Scientist: The site is a stretch of β-sheet with exposed hydrophobic side chains, bordered by many acidic residues. How does a nanobody cover the greasy part while accommodating the charges? The target is a Phd/YefM family antitoxin from a Micromonosporaceae type II toxin-antitoxin system.

Target: MDNTVPIGLRPLVERHGEPVDVEDARARWSALVTAAEAGAITLITRDRYQWAALVPMSEVAEISPDLPTWPVSDARAKLGHLVGEVHNLDTRVQVLTRHRRPVAALIDPGVLVDRPEPADRLPAETLLRDGHRIELVFEPGRPGHVGPDGDVLEEPEDWFYAANAYDNRDNVIAVGVGDTLGEALLRLAAPPPVEPADNPPF

Starting nanobody: QVQLQESGGGLVQPGGSLRLSCAASGSTSSIYVMGWYRQVPGKERELVATIFSSGKRLFADSARGRFTISRGNAKNTVYLQMNNLKPEDTAVYYCWSLNTSGGDGQTWGQGTQVTVSS

Here is the predicted structure of the unmutated complex.
Amino acid sequence: MDNTVPIGLRPLVERHGEPVDVEDARARWSALVTAAEAGAITLITRDRYQWAALVPMSEVAEISPDLPTWPVSDARAKLGHLVGEVHNLDTRVQVLTRHRRPVAALIDPGVLVDRPEPADRLPAETLLRDGHRIELVFEPGRPGHVGPDGDVLEEPEDWFYAANAYDNRDNVIAVGVGDTLGEALLRLAAPPPVEPADNPPF
Amino acid sequence: QVQLQESGGGLVQPGGSLRLSCAASGSTSSIYVMGWYRQVPGKERELVATIFSSGKRLFADSARGRFTISRGNAKNTVYLQMNNLKPEDTAVYYCWSLNTSGGDGQTWGQGTQVTVSS
């Protein structure tokens, strides 16, 4: 982790990748805005002292006509200024538009620190809304078993909680486990993609 | 920490069978669930089958009626027996485990390629 990243923002760097400096963001601006429109979050920094997040409109908690708006091309020209306004809390949200349609926003990244990721926010709720079933189970574990001669016949097994998700044909589609039910439910999510390694698996 | 090592992948003709093995090593007493995911090229990983420390087994649609999952005698090895293989079963198969260790509690193997073609 780059030690120049404020401690409060380090979870966002781990989740969304290294921040982009304002000059690099200008050079790639159209691509970054398009990625934000598609759901990506990018951290932007000015000289490592000022910070903003480029986010999809779904991350804007309240949309009102009073919010400042900027055409995407105008925002590129003024990007350093906009990052500063967001960072200094002069304006909490800067809305970016194409043809007067909101497509993305610049916001204070601190707002994101206390939010669950969209992919992680409601794993059980998303699964239930899609028509899936979730089974909550306490797996009680087992004591070990030692035979009459002192031989260990069975090793002990610890208890745990499980959350099992099934499709409408009772096929399992996800499993989460933990020492608490909440932890099991939080872990009930599709695994992250793993990029192909330089070393093929076989 | 837990390490997982898969073996048993390869090329097989349609209708054939293959047995995948996964050996866990390290801090294995904290493993609650072991199993397999697979990744078809161009798609996300999908769950195939799991086996709980209690012996409870859960199967995804892709495994239904054709695959079985079992544990070896030492309980640190898990097997996926795949029968009546079809070309759509071609994928990289990853061994996977859930435990109480830090992070998200998951451990992954490096994967083994299964190719079903004539």

Colleague: Every structure and effect here comes from computational prediction, with no binding measurements behind it. Numbering is sequential along each chain, not by an antibody scheme; residues we mention above 118 are the target's, and the rest are the binder's. Initially, binder Tyr32, Phe52 and Leu98 cover the patch around target Phe160, Val175 and Val177. Each round is compared with the baseline, the best design so far.

Scientist: What about Ser54→Arg in CDR2 with Asp104→Ser in CDR3?

Colleague: Ser54 hydrogen-bonds to target Glu139, and the Asp104 backbone to target Arg187. The pair scores below the starting design, which stays. No reliable binding arrangement emerges, so placing arginine near an acid does not assure a salt bridge.

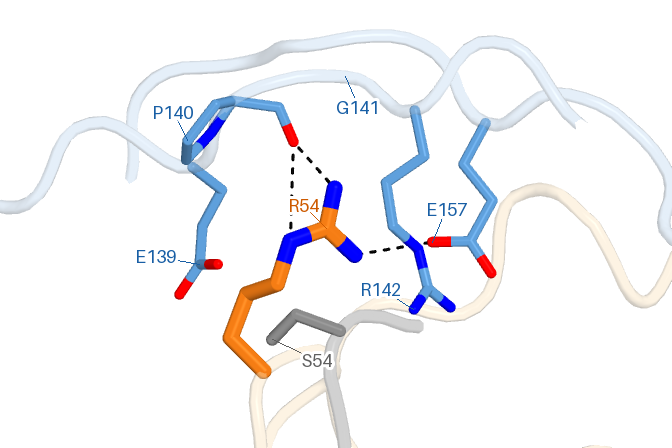
Ser54→Arg near target Glu139, Arg142 and Glu157, with the old side chain gray, the new one orange and target residues blue. Dashes in these pictures mark polar contacts in a single prediction; the discussion ignores those that don't recur across predictions.

Scientist: And Leu98→Met with Thr100→Ile, both in CDR3?

Colleague: Leu98 lies on target Val175, Gly176 and Val177, while Thr100 grazes Asp179. The pair is predicted to strengthen binding and becomes the baseline. Met98 trades Val175 for Arg187, and Ile100 rests against Asp179. Elsewhere, binder Val33 meets Val177, Trp96 meets Val175 and Arg64 bonds to the Asp170 backbone, though Tyr32 loses its hydrogen bond to Asp179. Flexible methionine and greasier isoleucine may seat the loop better, but their contributions cannot be separated.

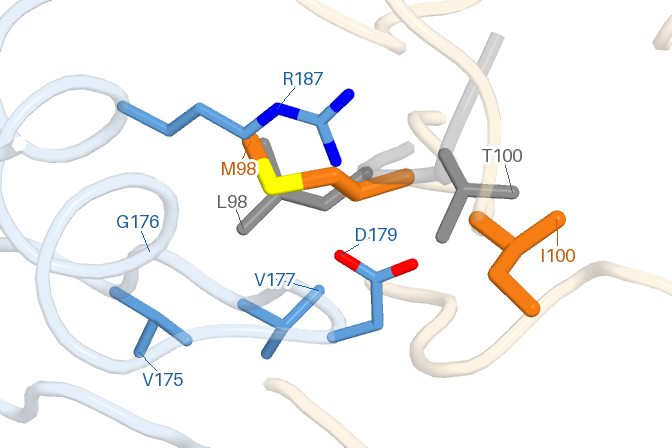
Leu98→Met and Thr100→Ile beside target Val175, Val177, Asp179 and Arg187.

Scientist: What does Tyr32→Trp do in CDR1?

Colleague: Tyr32 leans on target Phe160. The substitution scores about level with the baseline and is not kept. Tryptophan also reaches Val177, Gly178 and Asp179; binder Arg45 and Trp108 gain contacts with Val194 and Pro191, while Trp96 loses Val175. The wider coverage apparently adds little.

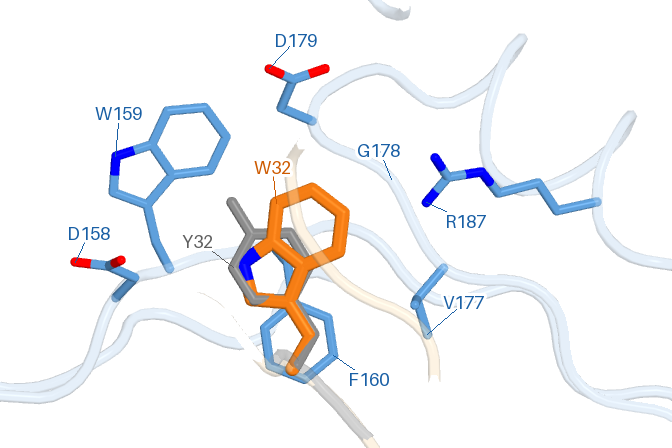
Tyr32→Trp near target Phe160, Val177 and Asp179, with the old binder superimposed on the new pose.

Scientist: How about Val33→Trp in CDR1 and Lys56→Leu in CDR2?

Colleague: Val33 sits against target Val177, and Lys56 brushes Glu135, Val137, Glu139 and Asn164. The calculation strongly disfavors the pair and cannot place the binder reliably. Tryptophan may be too bulky, or the acidic surroundings may prefer lysine.

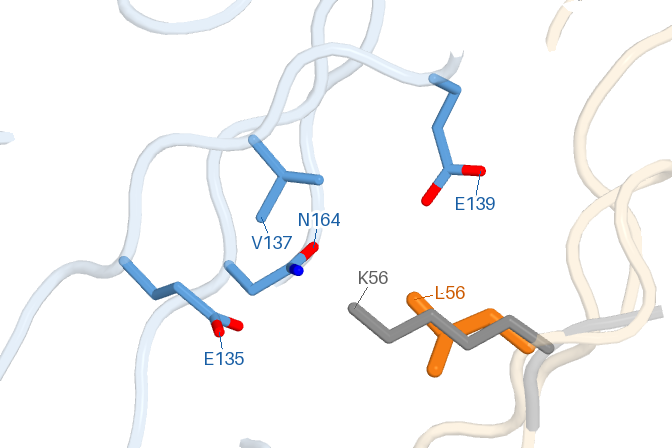
Lys56→Leu overlaid on the earlier pose, near target Glu135, Val137 and Glu139.

Scientist: Back in CDR3, Met98→Phe with Asn99→Trp?

Colleague: Met98 touches target Gly176, Val177 and Arg187, and the Asn99 backbone bonds to Arg187. This variant scores far below the baseline, with no dependable pose. Rigid rings might keep the loop from lying against the strand.

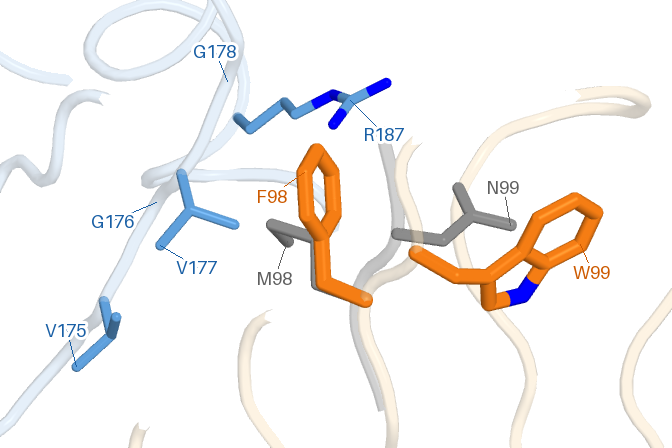
Met98→Phe and Asn99→Trp overlaid on the earlier pose, near target Gly176, Val177 and Arg187.

Scientist: What comes of Phe52→Met in CDR2 with Gly102→Lys in CDR3?

Colleague: Phe52 covers target Glu139, Phe160 and Ala162; Gly102 just reaches Arg187. Predicted binding weakens greatly, and the placement is uncertain. Losing the flat ring could cost packing, and lysine could repel Arg187.

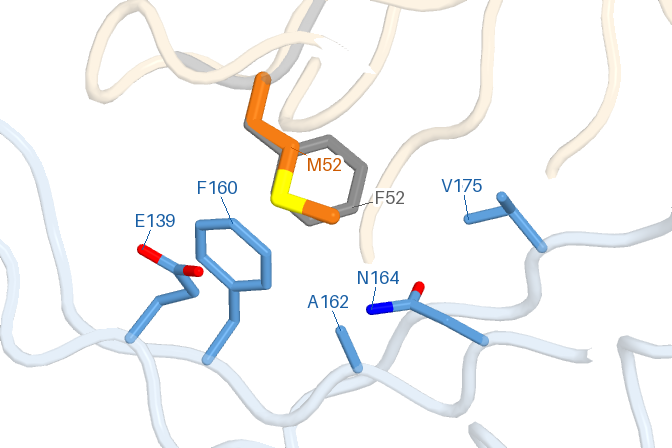
Phe52→Met overlaid on the earlier pose, near target Glu139, Phe160 and Ala162.

Scientist: And Thr50→Tyr in CDR2, together with Met98→Ile?

Colleague: Thr50 lightly touches target Val175, next to the stretch of strand beneath Met98. The combination is computed to be highly unfavorable and yields no trustworthy contacts. Either tyrosine's size or isoleucine's branching near the backbone might crowd that strand.

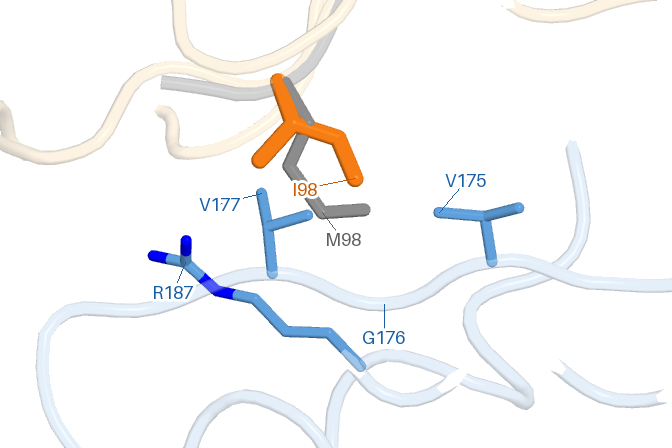
Met98→Ile overlaid on the earlier pose, near target Val175, Val177 and Arg187.

Scientist: Suppose CDR2 takes Ser53→Leu and Ser54→Val.

Colleague: Ser53 skims target Arg142, Glu157 and Phe160, and Ser54 has its bond to Glu139. The result falls far below the baseline, without a settled pose. Greasy side chains probably suit this charged edge poorly, and valine has no hydroxyl to offer Glu139.

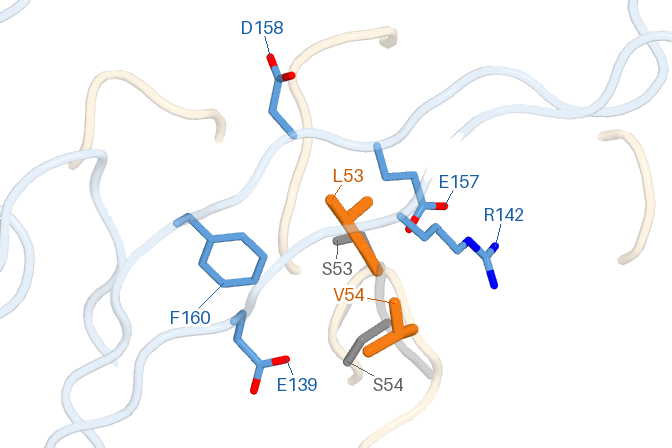
Ser53→Leu and Ser54→Val overlaid on the earlier pose, near target Glu139, Arg142 and Glu157.

Scientist: What about Ser54→Asn with Lys56→Ser?

Colleague: Both original residues lie by target Glu139, with Lys56 also near Glu135. This round is strongly disfavored by the calculation, and the complex is poorly defined. Polarity alone seems insufficient: asparagine may not fit where serine does, and removing lysine takes a positive charge away from the acids.

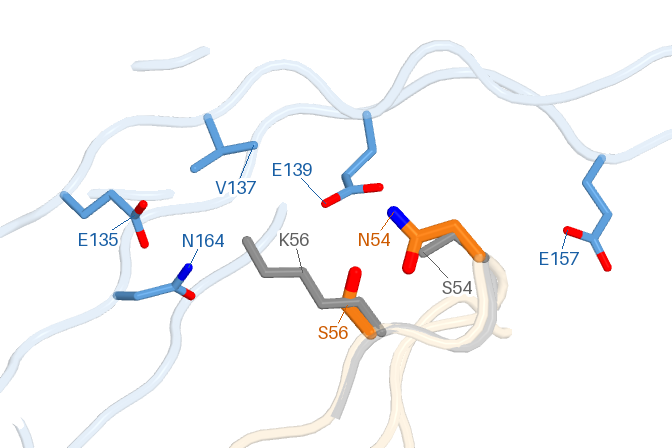
Ser54→Asn and Lys56→Ser overlaid on the earlier pose, near target Glu135, Glu139 and Asn164.

Scientist: And Ser54→Arg paired with Leu58→Arg?

Colleague: Ser54 bonds to target Glu139, while Leu58, further along CDR2, rests on Asn164 and Val172. Binding is predicted to weaken sharply, with no credible pose. Arginine may be too large at 54 or spoil the nonpolar contact at 58.

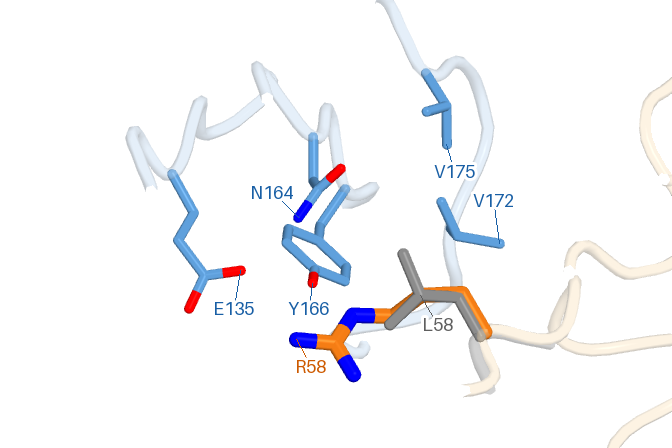
Leu58→Arg overlaid on the earlier pose, near target Asn164, Tyr166 and Val172.

Scientist: How do Phe52→Leu and Ser53→Thr fare?

Colleague: Phe52 spans target Glu139, Phe160 and Ala162, with Ser53 at the fringe of Arg142, Glu157 and Phe160. The pair is computed to be unfavorable. Leu52 keeps Glu139 and Phe160 but misses Ala162, and Thr53 remains peripheral. Binder Arg64 loses its bond to Asp170, and Trp96 leaves Val175. Leucine plausibly fills this surface less well than a ring, although threonine may share the blame.

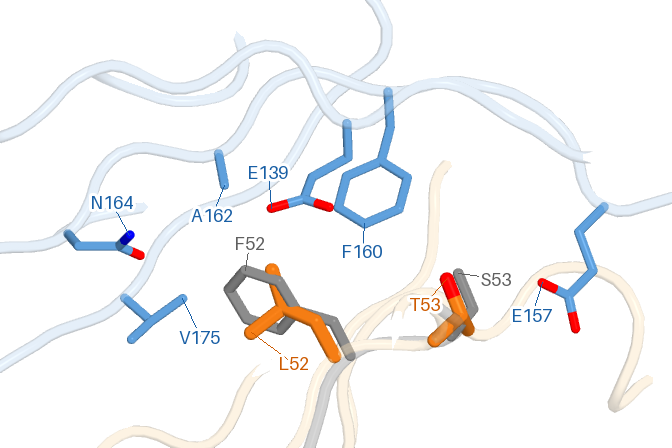
Phe52→Leu and Ser53→Thr beside target Glu139, Glu157, Phe160 and Ala162.

Scientist: What of Tyr32→Ile with Gln106→Phe in CDR3?

Colleague: Tyr32 contacts target Phe160, and Gln106 contacts Ala190. The variant scores far below the baseline. It has no reliable pose, and the old contacts do not explain the drop or show which substitution causes it.

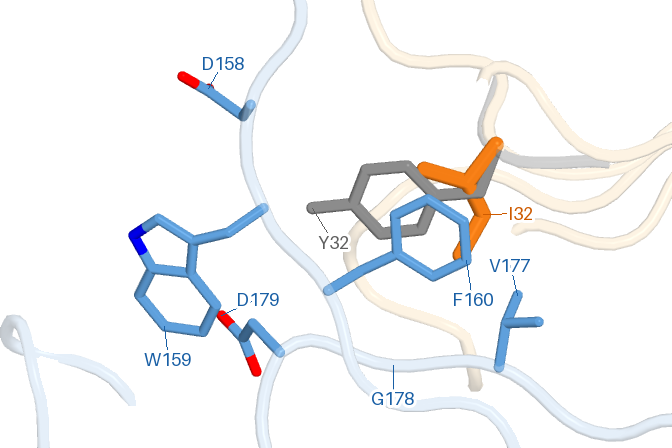
Tyr32→Ile overlaid on the earlier pose, near target Phe160, Val177 and Asp179.

Scientist: Then Met98→Phe with Ile100→Val?

Colleague: Met98 lies across target Gly176, Val177 and Arg187, and Ile100 against Asp179. The calculation heavily disfavors this pair and leaves the placement doubtful. Every replacement of Met98 has fared badly, suggesting that a flexible, unbranched chain fits here, though each comes with another substitution.

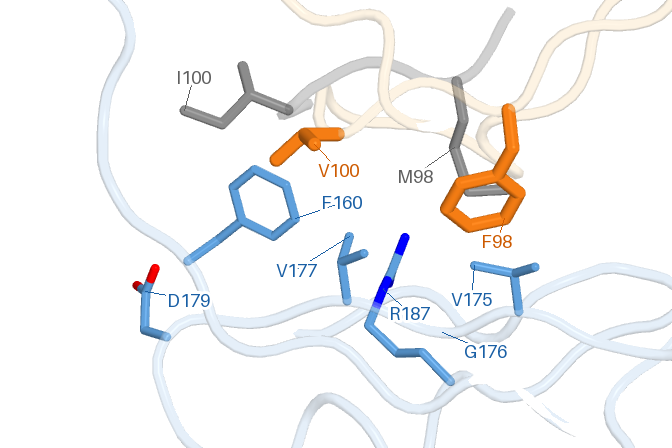
Met98→Phe and Ile100→Val near target Gly176, Val177, Asp179 and Arg187.

Scientist: What happens with Thr50→Val?

Colleague: Thr50 makes only glancing contact with target Val175. The substitution is favored by the calculation and joins Met98 and Ile100 in the baseline. Val50 now packs against Val175, while Phe52 loses contact with Glu139. Swapping a hydroxyl for a methyl likely matches the hydrophobic neighbor without the bulk of tyrosine.

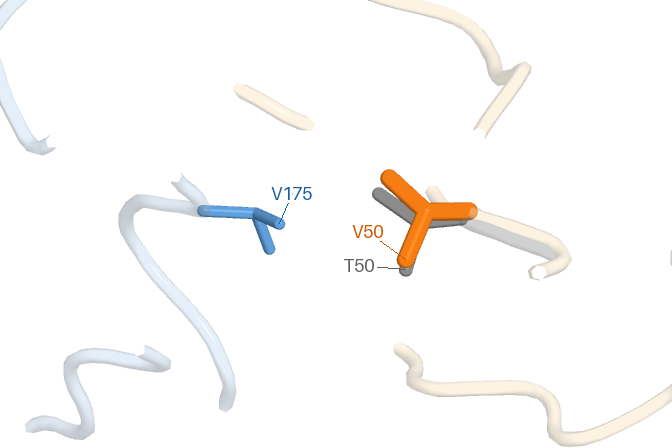
Thr50→Val beside target Val175.

Scientist: And Ser30→Gly in CDR1?

Colleague: Ser30 has no consistent contact with the target. Predicted binding is essentially unchanged, so serine stays. Glycine makes no lasting contact either, which probably explains the indifference.

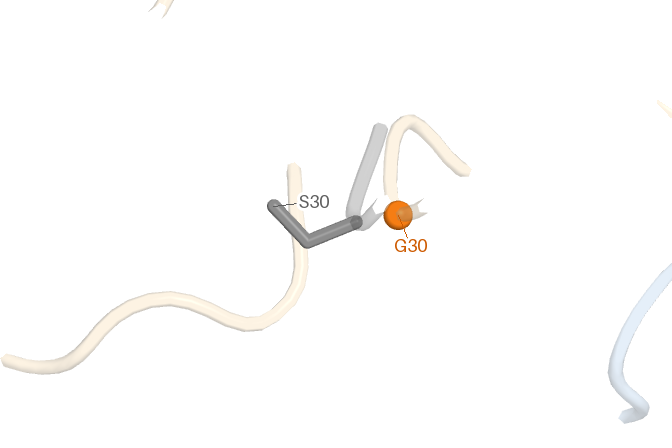
Ser30→Gly, with no target residue close enough to be drawn.

Scientist: How about Tyr32→Trp combined with Ser54→Gly?

Colleague: Tyr32 rests on target Phe160, and in this baseline Ser54 only grazes Glu139. The pair scores about the same and is not carried forward. Trp32 again spreads over Phe160, Val177, Gly178 and Asp179, while Gly54 brushes Glu157. Small size may matter more at 54 than the hydroxyl.

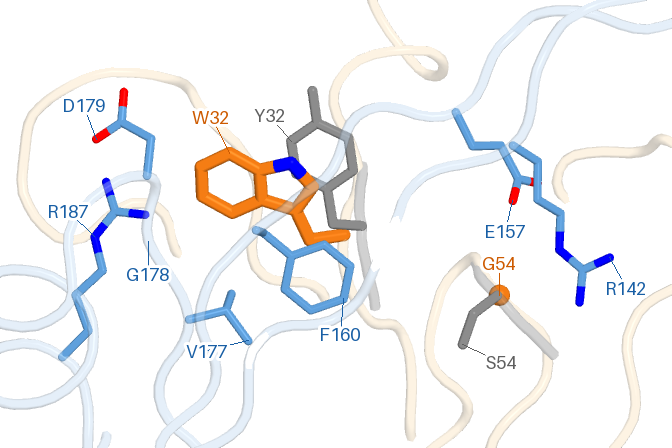
Tyr32→Trp and Ser54→Gly near target Glu157, Phe160, Val177 and Asp179.

Scientist: And Tyr32→Ala with Gly103→Pro in CDR3?

Colleague: Tyr32 still meets target Phe160, and Gly103 skims Arg187. This pair scores above the baseline and replaces it. Ala32 touches Phe160 and Val177, while Pro103 has no persistent target contact. Binder Ile100 gains packing against Asp158 and Phe160, plus a backbone-to-backbone hydrogen bond with Asp179. Alanine may make room for Ile100, and proline may stiffen the loop, but neither is tested alone.

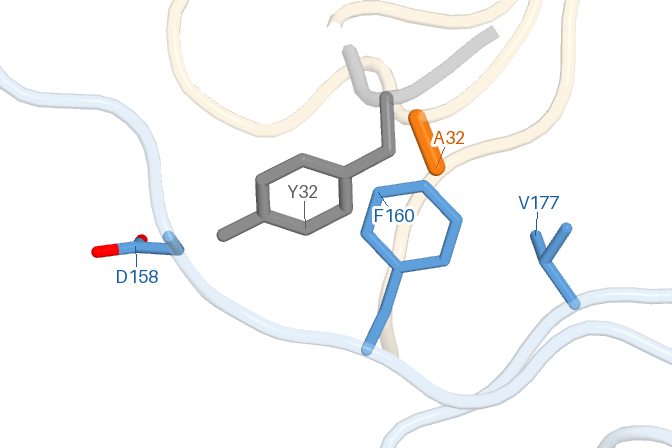
Tyr32→Ala beside target Asp158, Phe160 and Val177.

Scientist: Which design is best overall?

Colleague: The one carrying Tyr32→Ala, Thr50→Val, Leu98→Met, Thr100→Ile and Gly103→Pro. It scores far above the start, with moderate confidence in its predicted interface.

Final nanobody: QVQLQESGGGLVQPGGSLRLSCAASGSTSSIAVMGWYRQVPGKERELVAVIFSSGKRLFADSARGRFTISRGNAKNTVYLQMNNLKPEDTAVYYCWSMNISGPDGQTWGQGTQVTVSS

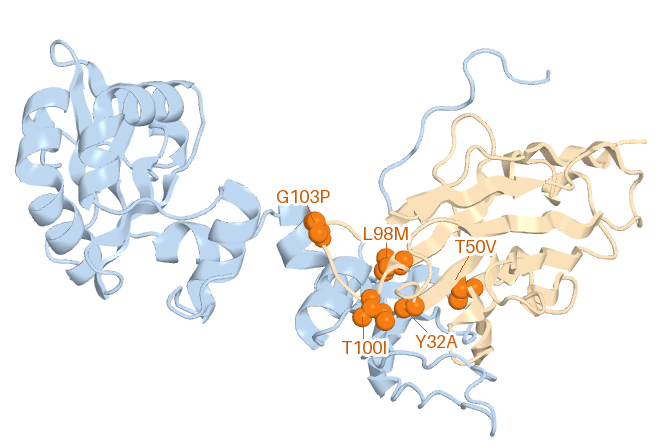
The final complex, with the target pale blue, the binder pale orange and side chains that differ from the start as orange spheres.

Scientist: So what does this target want from a binder?

Colleague: The predictions favor closely fitted nonpolar side chains over target Phe160 and the Val175 to Val177 strand: an aromatic ring at binder position 52, flexible methionine at 98, isoleucine at 100 and compact residues at 33 and 50. Alanine at 32 is favored alongside Pro103, whereas tryptophan there brings no gain. Only the benefit of Val50 is isolated, and its packing on Val175 is no longer evident in the final model.

Around that center, binder Leu47 and Leu58 cover target Val172, and Tyr37 and Trp108 meet Pro191. Backbone hydrogen bonds tie Phe59 to Val172 and CDR3 to Asp179 and Arg187. Binder Asp61 and Arg64 bond to Asn171, while Lys56 and Lys75 form salt bridges with Glu135 and Glu157, respectively.

The predictions also favor keeping 53 and 54 small. They disfavor variants with large rings at 33, 50, 98 or 99, or without Phe52, Lys56 or Leu58, although all these cautions rest on paired substitutions.